Side-chain choices for a minibinder against oncostatin-M-specific receptor subunit beta

The surface this binder covers is an exposed beta strand, along with parts of the neighbouring strands and loops, on a fibronectin type-III domain of human oncostatin-M-specific receptor subunit beta. All structures and binding outcomes here are computational estimates, and none has been measured.

Target sequence: NPFSVNFENVNATNAIMTWKVHSIRNNFTYLCQIELHGEGKMMQYNVSIKVNGEYFLSELEPATEYMARVRCADASHFWKWSEWSGQNFTTLEA

Starting 88-residue minibinder: GKIIEIDPEPFFGFKYKDKIKDLKASYRIEGNEVYIIQDFVLKAQPDVKQRFEFFIEKDDEEFDIKKNKEEIDKKFNDFISFLLKELQ

Predicted structure:
């Protein structure tokens, strides 16, 4: 399961979402699914991650609270998702 | 790396054309990896914007999207198939 979900460099329209996965295999690829909810909108990002979880979120609304959660699976077995892990963050005013 | 927009037609397989809309395709290069980005909306979930982003290893110093069409198309179709099954 992913853990330690955090957000860095949060500004009015961007944030960097980070998370950790327990696997230690070098060159192992995960497919990670991020759900981002805010302003009545839902975004789903399905991204391949090689090492640590890091994803740049852009085009966010200023001064808005977002609920984000992430789960990961082996890139070749989408149906074996981990449990969700999540955290909220709020963008800055413009 | 800089995001480069591409014509989605080469990467949108015939199989699921009727199930999605608003498909936009692009890629960016990060070192020896090329990240293929496909933004779309499932017609069955019009309120959810989807992104499928995966990477492939570069074969040459220059990336040629056409040489990788089969892999890109397959991965996209496999992912769309999964999403559609999850909705059932």
């Amino acid at each position: 399961n992913p853990f330690s979900v955090n957000f860095e460099n949060v500004n009015a329209t961007n944030a960097i979402m980070t998370w950790k996965v327990h696997s230690i295999r070098n060159n192992f690829t995960y497919l990670c699914q991020i759900e981002l909810h805010g302003e009545g909108k839902m975004m789903q990002y399905n991204v391949s991650i090689k090492v640590n979880g890091e994803y740049f979120l852009s085009e966010l609304e200023p001064a808005t609270e977002y609920m984000a959660r992430v789960r990961c699976a082996d890139a070749s077995h989408f149906w074996k998702w981990s449990e969700w892990s999540g955290q909220n963050f709020t963008t800055l005013e413009a | 790396g800089k995001i480069i927009e591409i014509d989605p037609e080469p990467f949108f397989g015939f199989k699921y054309k009727d199930k999605i809309k608003d498909l936009k395709a692009s890629y960016r290069i990060e070192g020896n990896e090329v990240y293929i980005i496909q933004d779309f909306v499932l017609k069955a979930q019009p309120d959810v914007k989807q992104r499928f982003e995966f990477f492939i290893e570069k074969d040459d110093e220059e990336f040629d999207i056409k040489k990788n069409k089969e892999e890109i198309d397959k991965k996209f179709n496999d992912f769309i198939s999964f999403l559609l099954k999850e909705l059932q």

The binder's third strand pairs with the target, using the backbones of K49, R51 and E53 to hydrogen-bond to target M42, Q44, N46 and S48. Its first helix sets F82 against target F78 and W81. Each candidate is made from, and compared with, the best design so far, which I call the parent.

My guess is that K49W+E86Y greatly weakens predicted binding. In the parent, binder K49 pairs with target M42 and Q44 and rests on M43, while binder E86, on the helix, forms a salt bridge with target R71. The candidate has no reliable bound arrangement. Added bulk on the strand or the missing charge could be responsible, but the two cannot be separated.

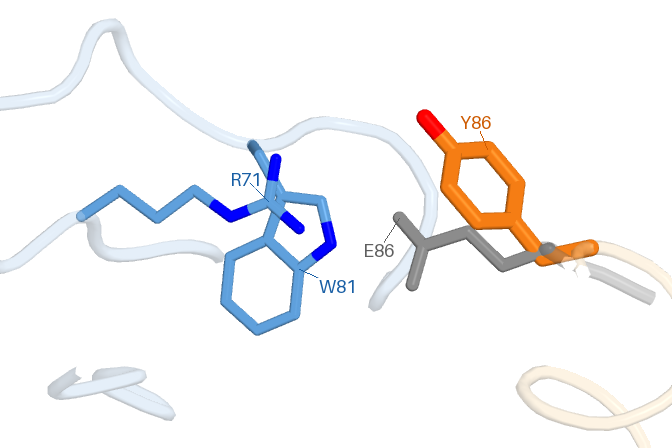
E86Y overlaid on the parent's pose near target R71 and W81, with the old side chain gray, the new one orange and target residues blue. Each close-up shows one of several predicted models, with close polar atoms joined by dashes; only those that persist from model to model count as bonds in the text.

The short version for D47W: likely no change in predicted binding. This binder loop position only grazes target M42 with either side chain, so the large ring apparently finds nothing to bury itself against. The parent stays.

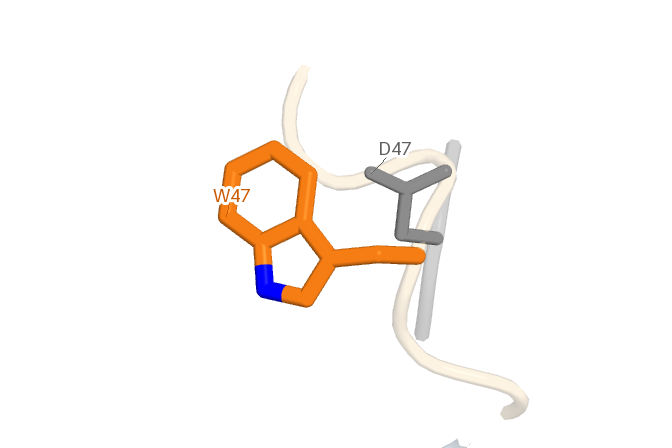
D47W, with no target residue near enough to draw.

Introduce R51P and what you get is a steep decline in predicted binding. Binder R51 sits mid-strand, pairing with target Q44 and N46, lying against Y45 and hydrogen-bonding to Y55. With proline, no convincing complex emerges. Proline lacks both the backbone NH used in strand pairing and arginine's long side chain, and either loss could matter.

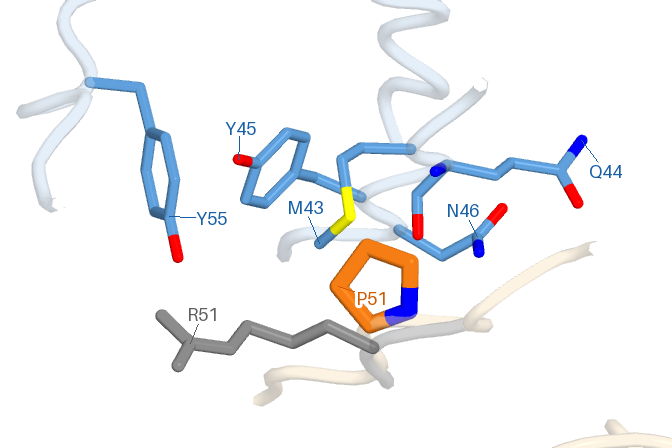
R51P overlaid on the parent's pose, with target Q44, Y45, N46 and Y55.

The prediction for K49I+F52Y places it above the parent. Binder I49 keeps the backbone bonds to target M42 and Q44 and the contact with M43. Further along the strand, binder F52 only brushes target L31 and N46, whereas Y52 settles against N46. Isoleucine favors strands and should suit a methionine neighbour, but the gain could come from either substitution. Both are carried forward.

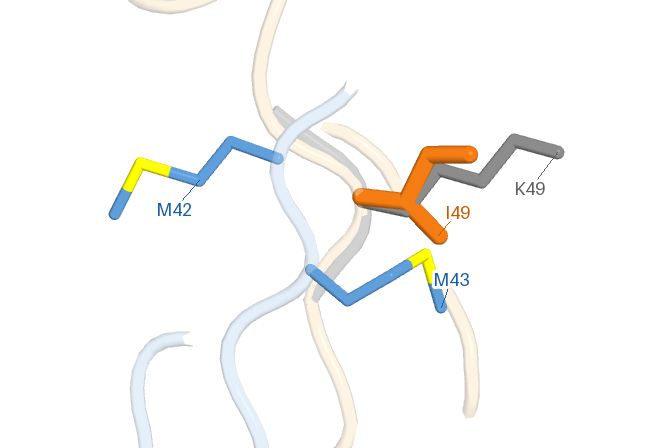
K49I beside target M42 and M43.

I expect R51Y to weaken binding sharply. The tyrosine preserves the strand pairing and lies against target M43 and Y45, but the hydrogen bond to target Y55 disappears, as does the one from binder E53 to that same residue. This suggests that aromatic packing cannot replace the polar contacts around Y55.

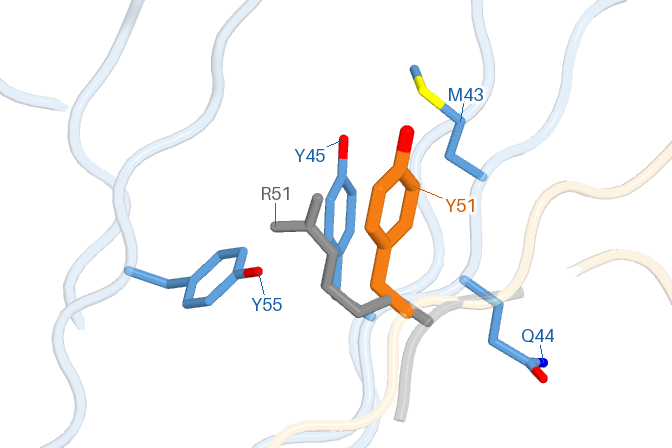
R51Y among target M43, Q44, Y45 and Y55.

The short version for F82Y: better predicted binding. In the parent, this binder helix residue nestles against target F78, W79 and W81. Tyrosine stays against the first two and hydrogen-bonds to W81, while binder E86 gives up its bonds to target R71 and W81. A ring with a polar tip seems to suit this aromatic patch, and Y82 joins the parent.

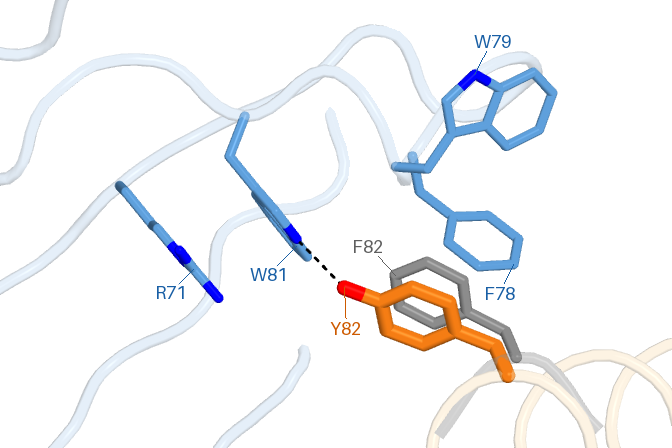
F82Y with target R71, F78, W79 and W81.

Introduce E33K and the modelled binding declines. Binder E33, on the second strand, forms a salt bridge with target K50, while lysine makes no lasting contact. Putting like charges together is the probable cost, and extra packing of binder Y82 against target W81 does not make up for it.

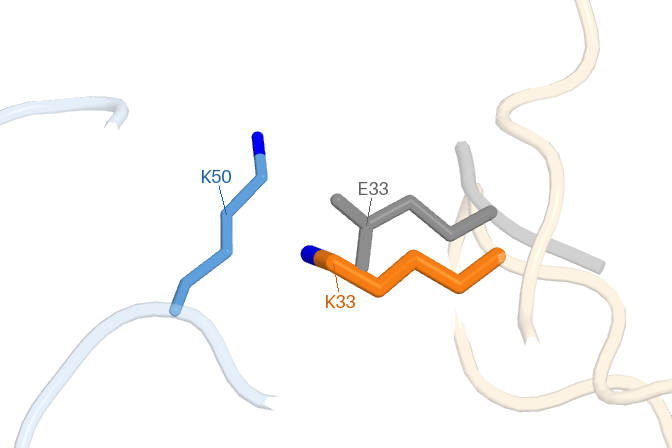
E33K and target K50.

Q45N is computed to rank above the parent. Neither side chain at this binder loop position holds a steady contact with the target. Elsewhere, binder Q50 stops packing against target Q44, though their hydrogen bond remains. The contacts do not explain the gain. N45 is carried forward.

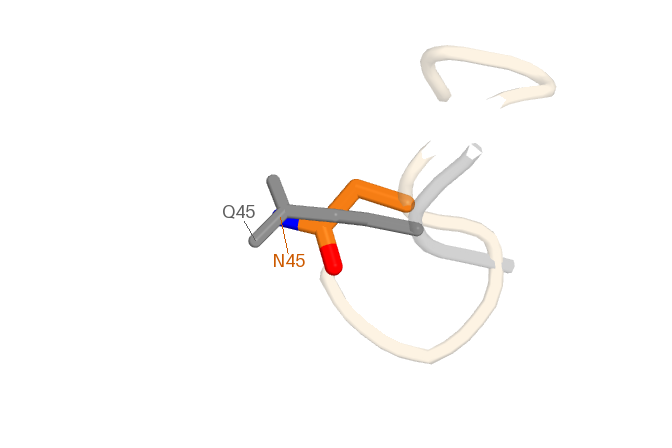
Q45N, with no target residue within drawing distance.

My guess from the modelling is that R51A weakens binding severely. No dependable bound arrangement is found. Unlike proline, alanine can still make the backbone bonds, but it cannot cover target Y45 as arginine does or reach Y55. I infer that the side chain itself matters here.

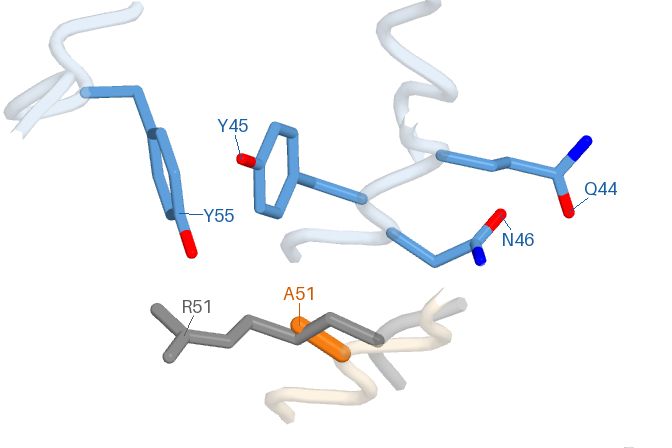
R51A facing target Q44, Y45, N46 and Y55.

In short, I49P is predicted to bind worse. Proline retains the backbone bond to target Q44 but loses the one to M42, as fits its missing NH, and no longer rests on M43. Binder Q50 gains packing against target Q44 and binder E57 gains a salt bridge with target K50, but these apparently cannot offset a loosened end of the paired strand.

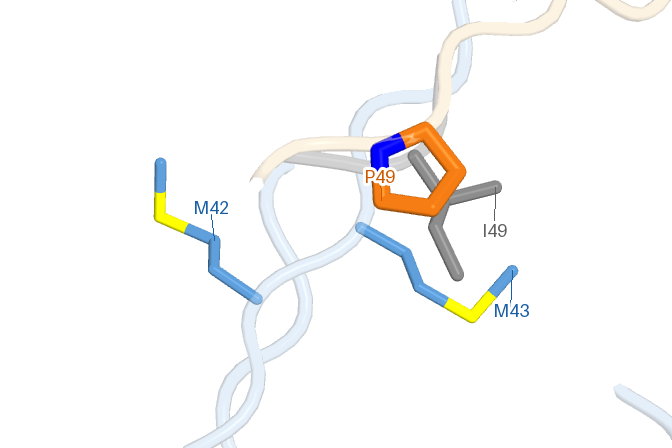
I49P beside target M42 and M43.

Introduce R51M and what you get is a large drop in expected binding, with no trustworthy placement on the target. Methionine is long and flexible like arginine, but lacks the charged, hydrogen-bonding tip that can engage target Y55. Length alone seems insufficient.

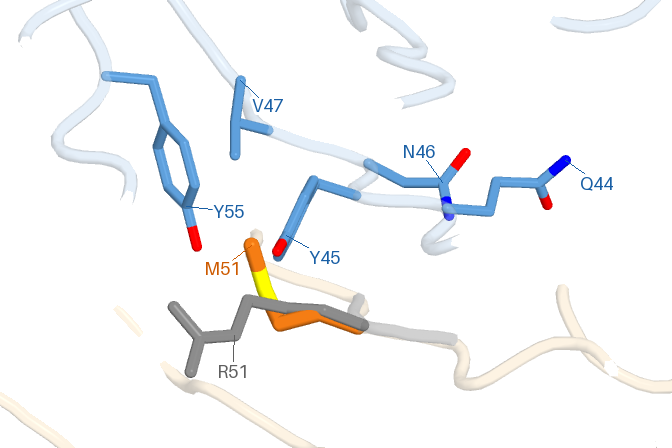
R51M with target Q44, Y45, N46, V47 and Y55.

The prediction for F54Y+F55L places it below the parent. Binder position 54 only skims target S48 with either ring. Binder F55, next along the third strand, lies against target T29, S48 and K50, whereas leucine hardly reaches the last two. Binder E53 also loses its packing against target Y55. The contacts point toward F55L, though this pair cannot settle the matter.

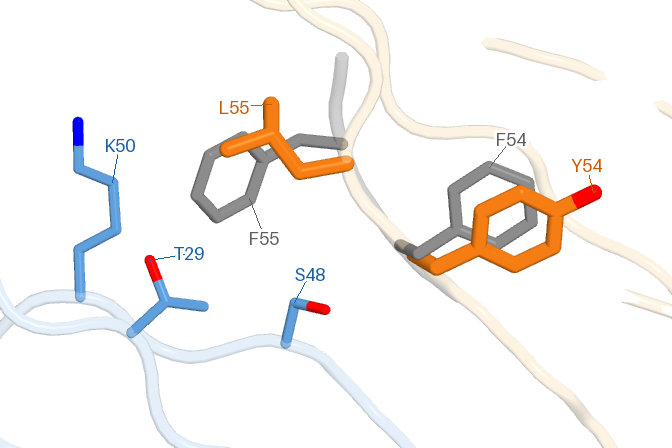
F54Y+F55L near target T29, S48 and K50.

My guess is that Y35F leaves predicted binding about unchanged. This residue on the binder's second strand makes only glancing contact with target S48, with or without its hydroxyl, so that group appears dispensable. The parent keeps Y35.

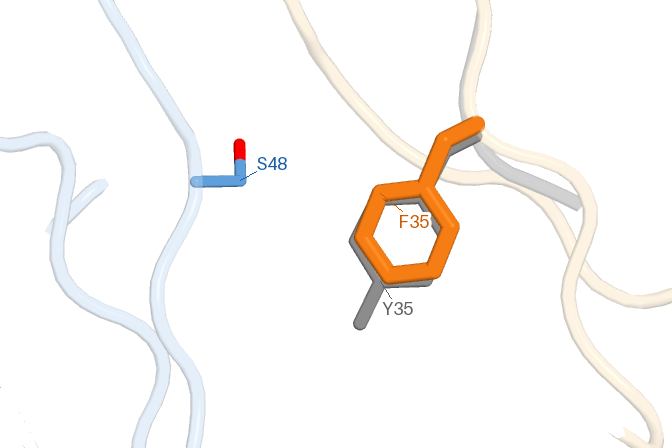
Y35F near target S48.

The short version for E53Q+Y82F: much worse predicted binding. Binder Q53 still pairs with target N46 and S48 and touches V47, but loses the packing and hydrogen bond to Y55 and an additional bond to the S48 region of the strand. Binder F82 trades the hydrogen bond to target W81 for packing, and binder E86 regains its bonds to target R71 and W81. Binder Q50 swaps its hydrogen bond to target Q44 for packing, and binder E33 no longer packs against target K50. Undoing F82Y probably costs something, so E53Q cannot take all the blame.

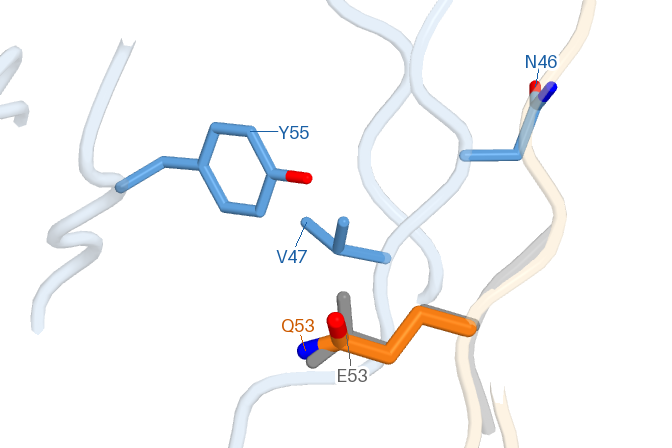
E53Q with target N46, V47 and Y55.

Introduce E53F and the computed binding falls steeply, leaving no credible complex to inspect. The parent's glutamate lies across target V47 and hydrogen-bonds to Y55. A bulky ring cannot make that bond, which again suggests that this spot needs a polar partner.

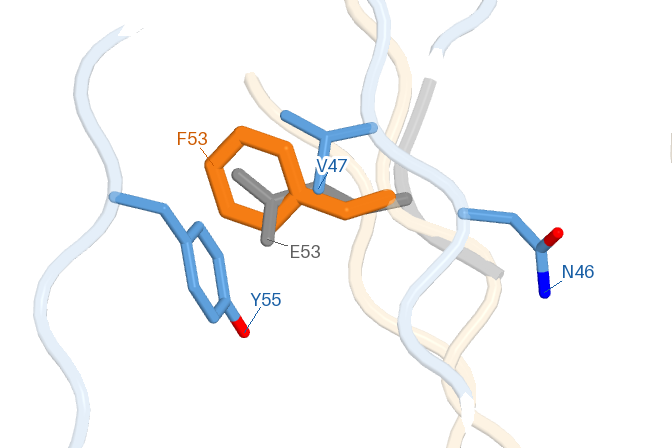
E53F with target N46, V47 and Y55.

F55T comes out below the parent in predicted binding. Threonine merely grazes target S48, where phenylalanine spans T29, S48 and K50, although binder Q50 picks up packing against target Q44. Threonine is comfortable in strands, so the lost contact surface is the likelier cause, in line with the leucine result.

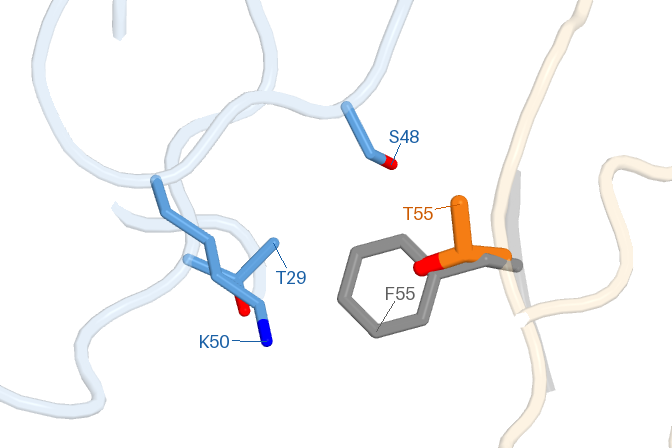
F55T beside target T29, S48 and K50.

I expect D78K to leave binding about where it is. On the binder helix, aspartate scarcely meets target F78, while lysine leans against that ring. The added contact brings no evident benefit, and the parent keeps D78.

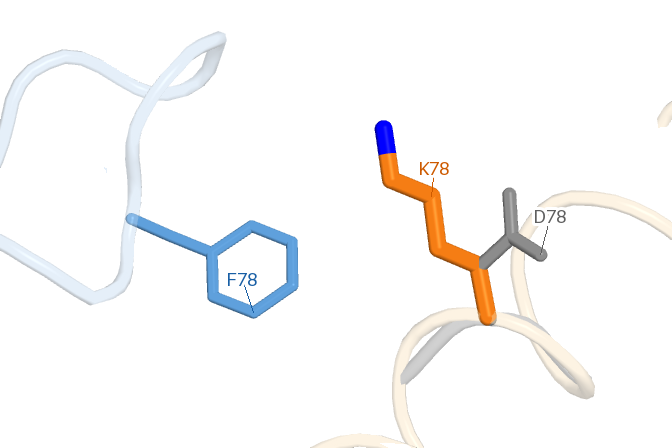
Binder D78K beside target F78.

The short version for Y35Q+Y82M: likely far worse binding, as modelled. Binder Q35 loses a faint contact with target S48. Binder M82 touches target F78 and W81 but gives up the W79 contact and the hydrogen bond to W81. Binder E33, E53 and F55 each lose a contact, with target K50, S48 and T29 respectively, while binder Q50, Y52 and E86 each gain one, with target Q44, N46 and R71. Losing the Y82 ring is a plausible cause, but Y35 may also support its neighbours, and neither substitution is tested alone.

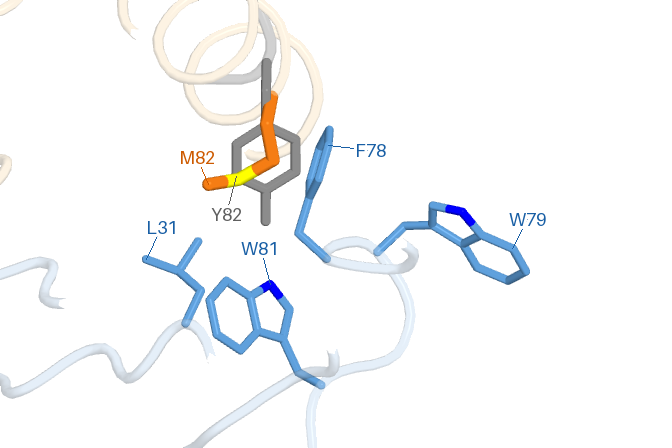
Y82M among target L31, F78, W79 and W81.

The best design overall carries Q45N+K49I+F52Y+F82Y. Its interface is modelled with confidence, and its predicted binding ranks far above that of the start.

Final sequence: GKIIEIDPEPFFGFKYKDKIKDLKASYRIEGNEVYIIQDFVLKANPDVIQRYEFFIEKDDEEFDIKKNKEEIDKKFNDFISYLLKELQ

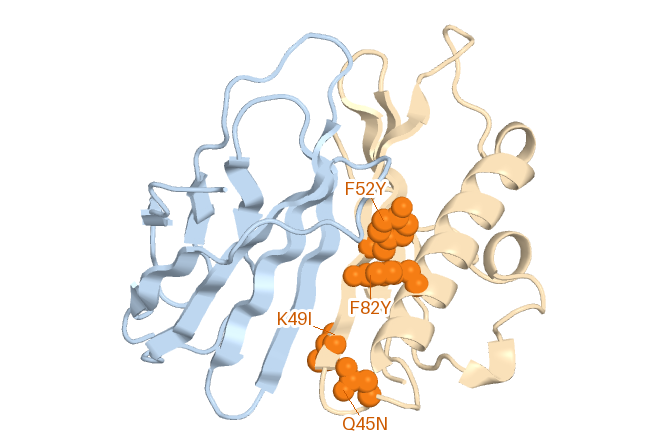
The whole final complex, with the target pale blue, the binder pale orange and side chains that differ from the start as orange spheres.

For this target, the predictions favor an unbroken binder strand that pairs with target M42 through S48 using positions 49, 51 and 53. Along it they favor arginine at 51 and glutamate at 53, both hydrogen-bonded to target Y55, and a broad ring such as phenylalanine at 55. Off that strand, they favor an acid at binder 33 opposite target K50 and tyrosine at binder 82 against target F78, W79 and W81. Binder I49 and Y52 are favored as a pair, and N45 helps for reasons the contacts do not reveal.

The predictions argue against proline in the pairing strand, nonpolar or aromatic replacements at binder 51 and 53, smaller side chains at 55 and a positive charge at 33. Larger side chains at the fringe, as tried at binder 47 and 78, bring no predicted gain.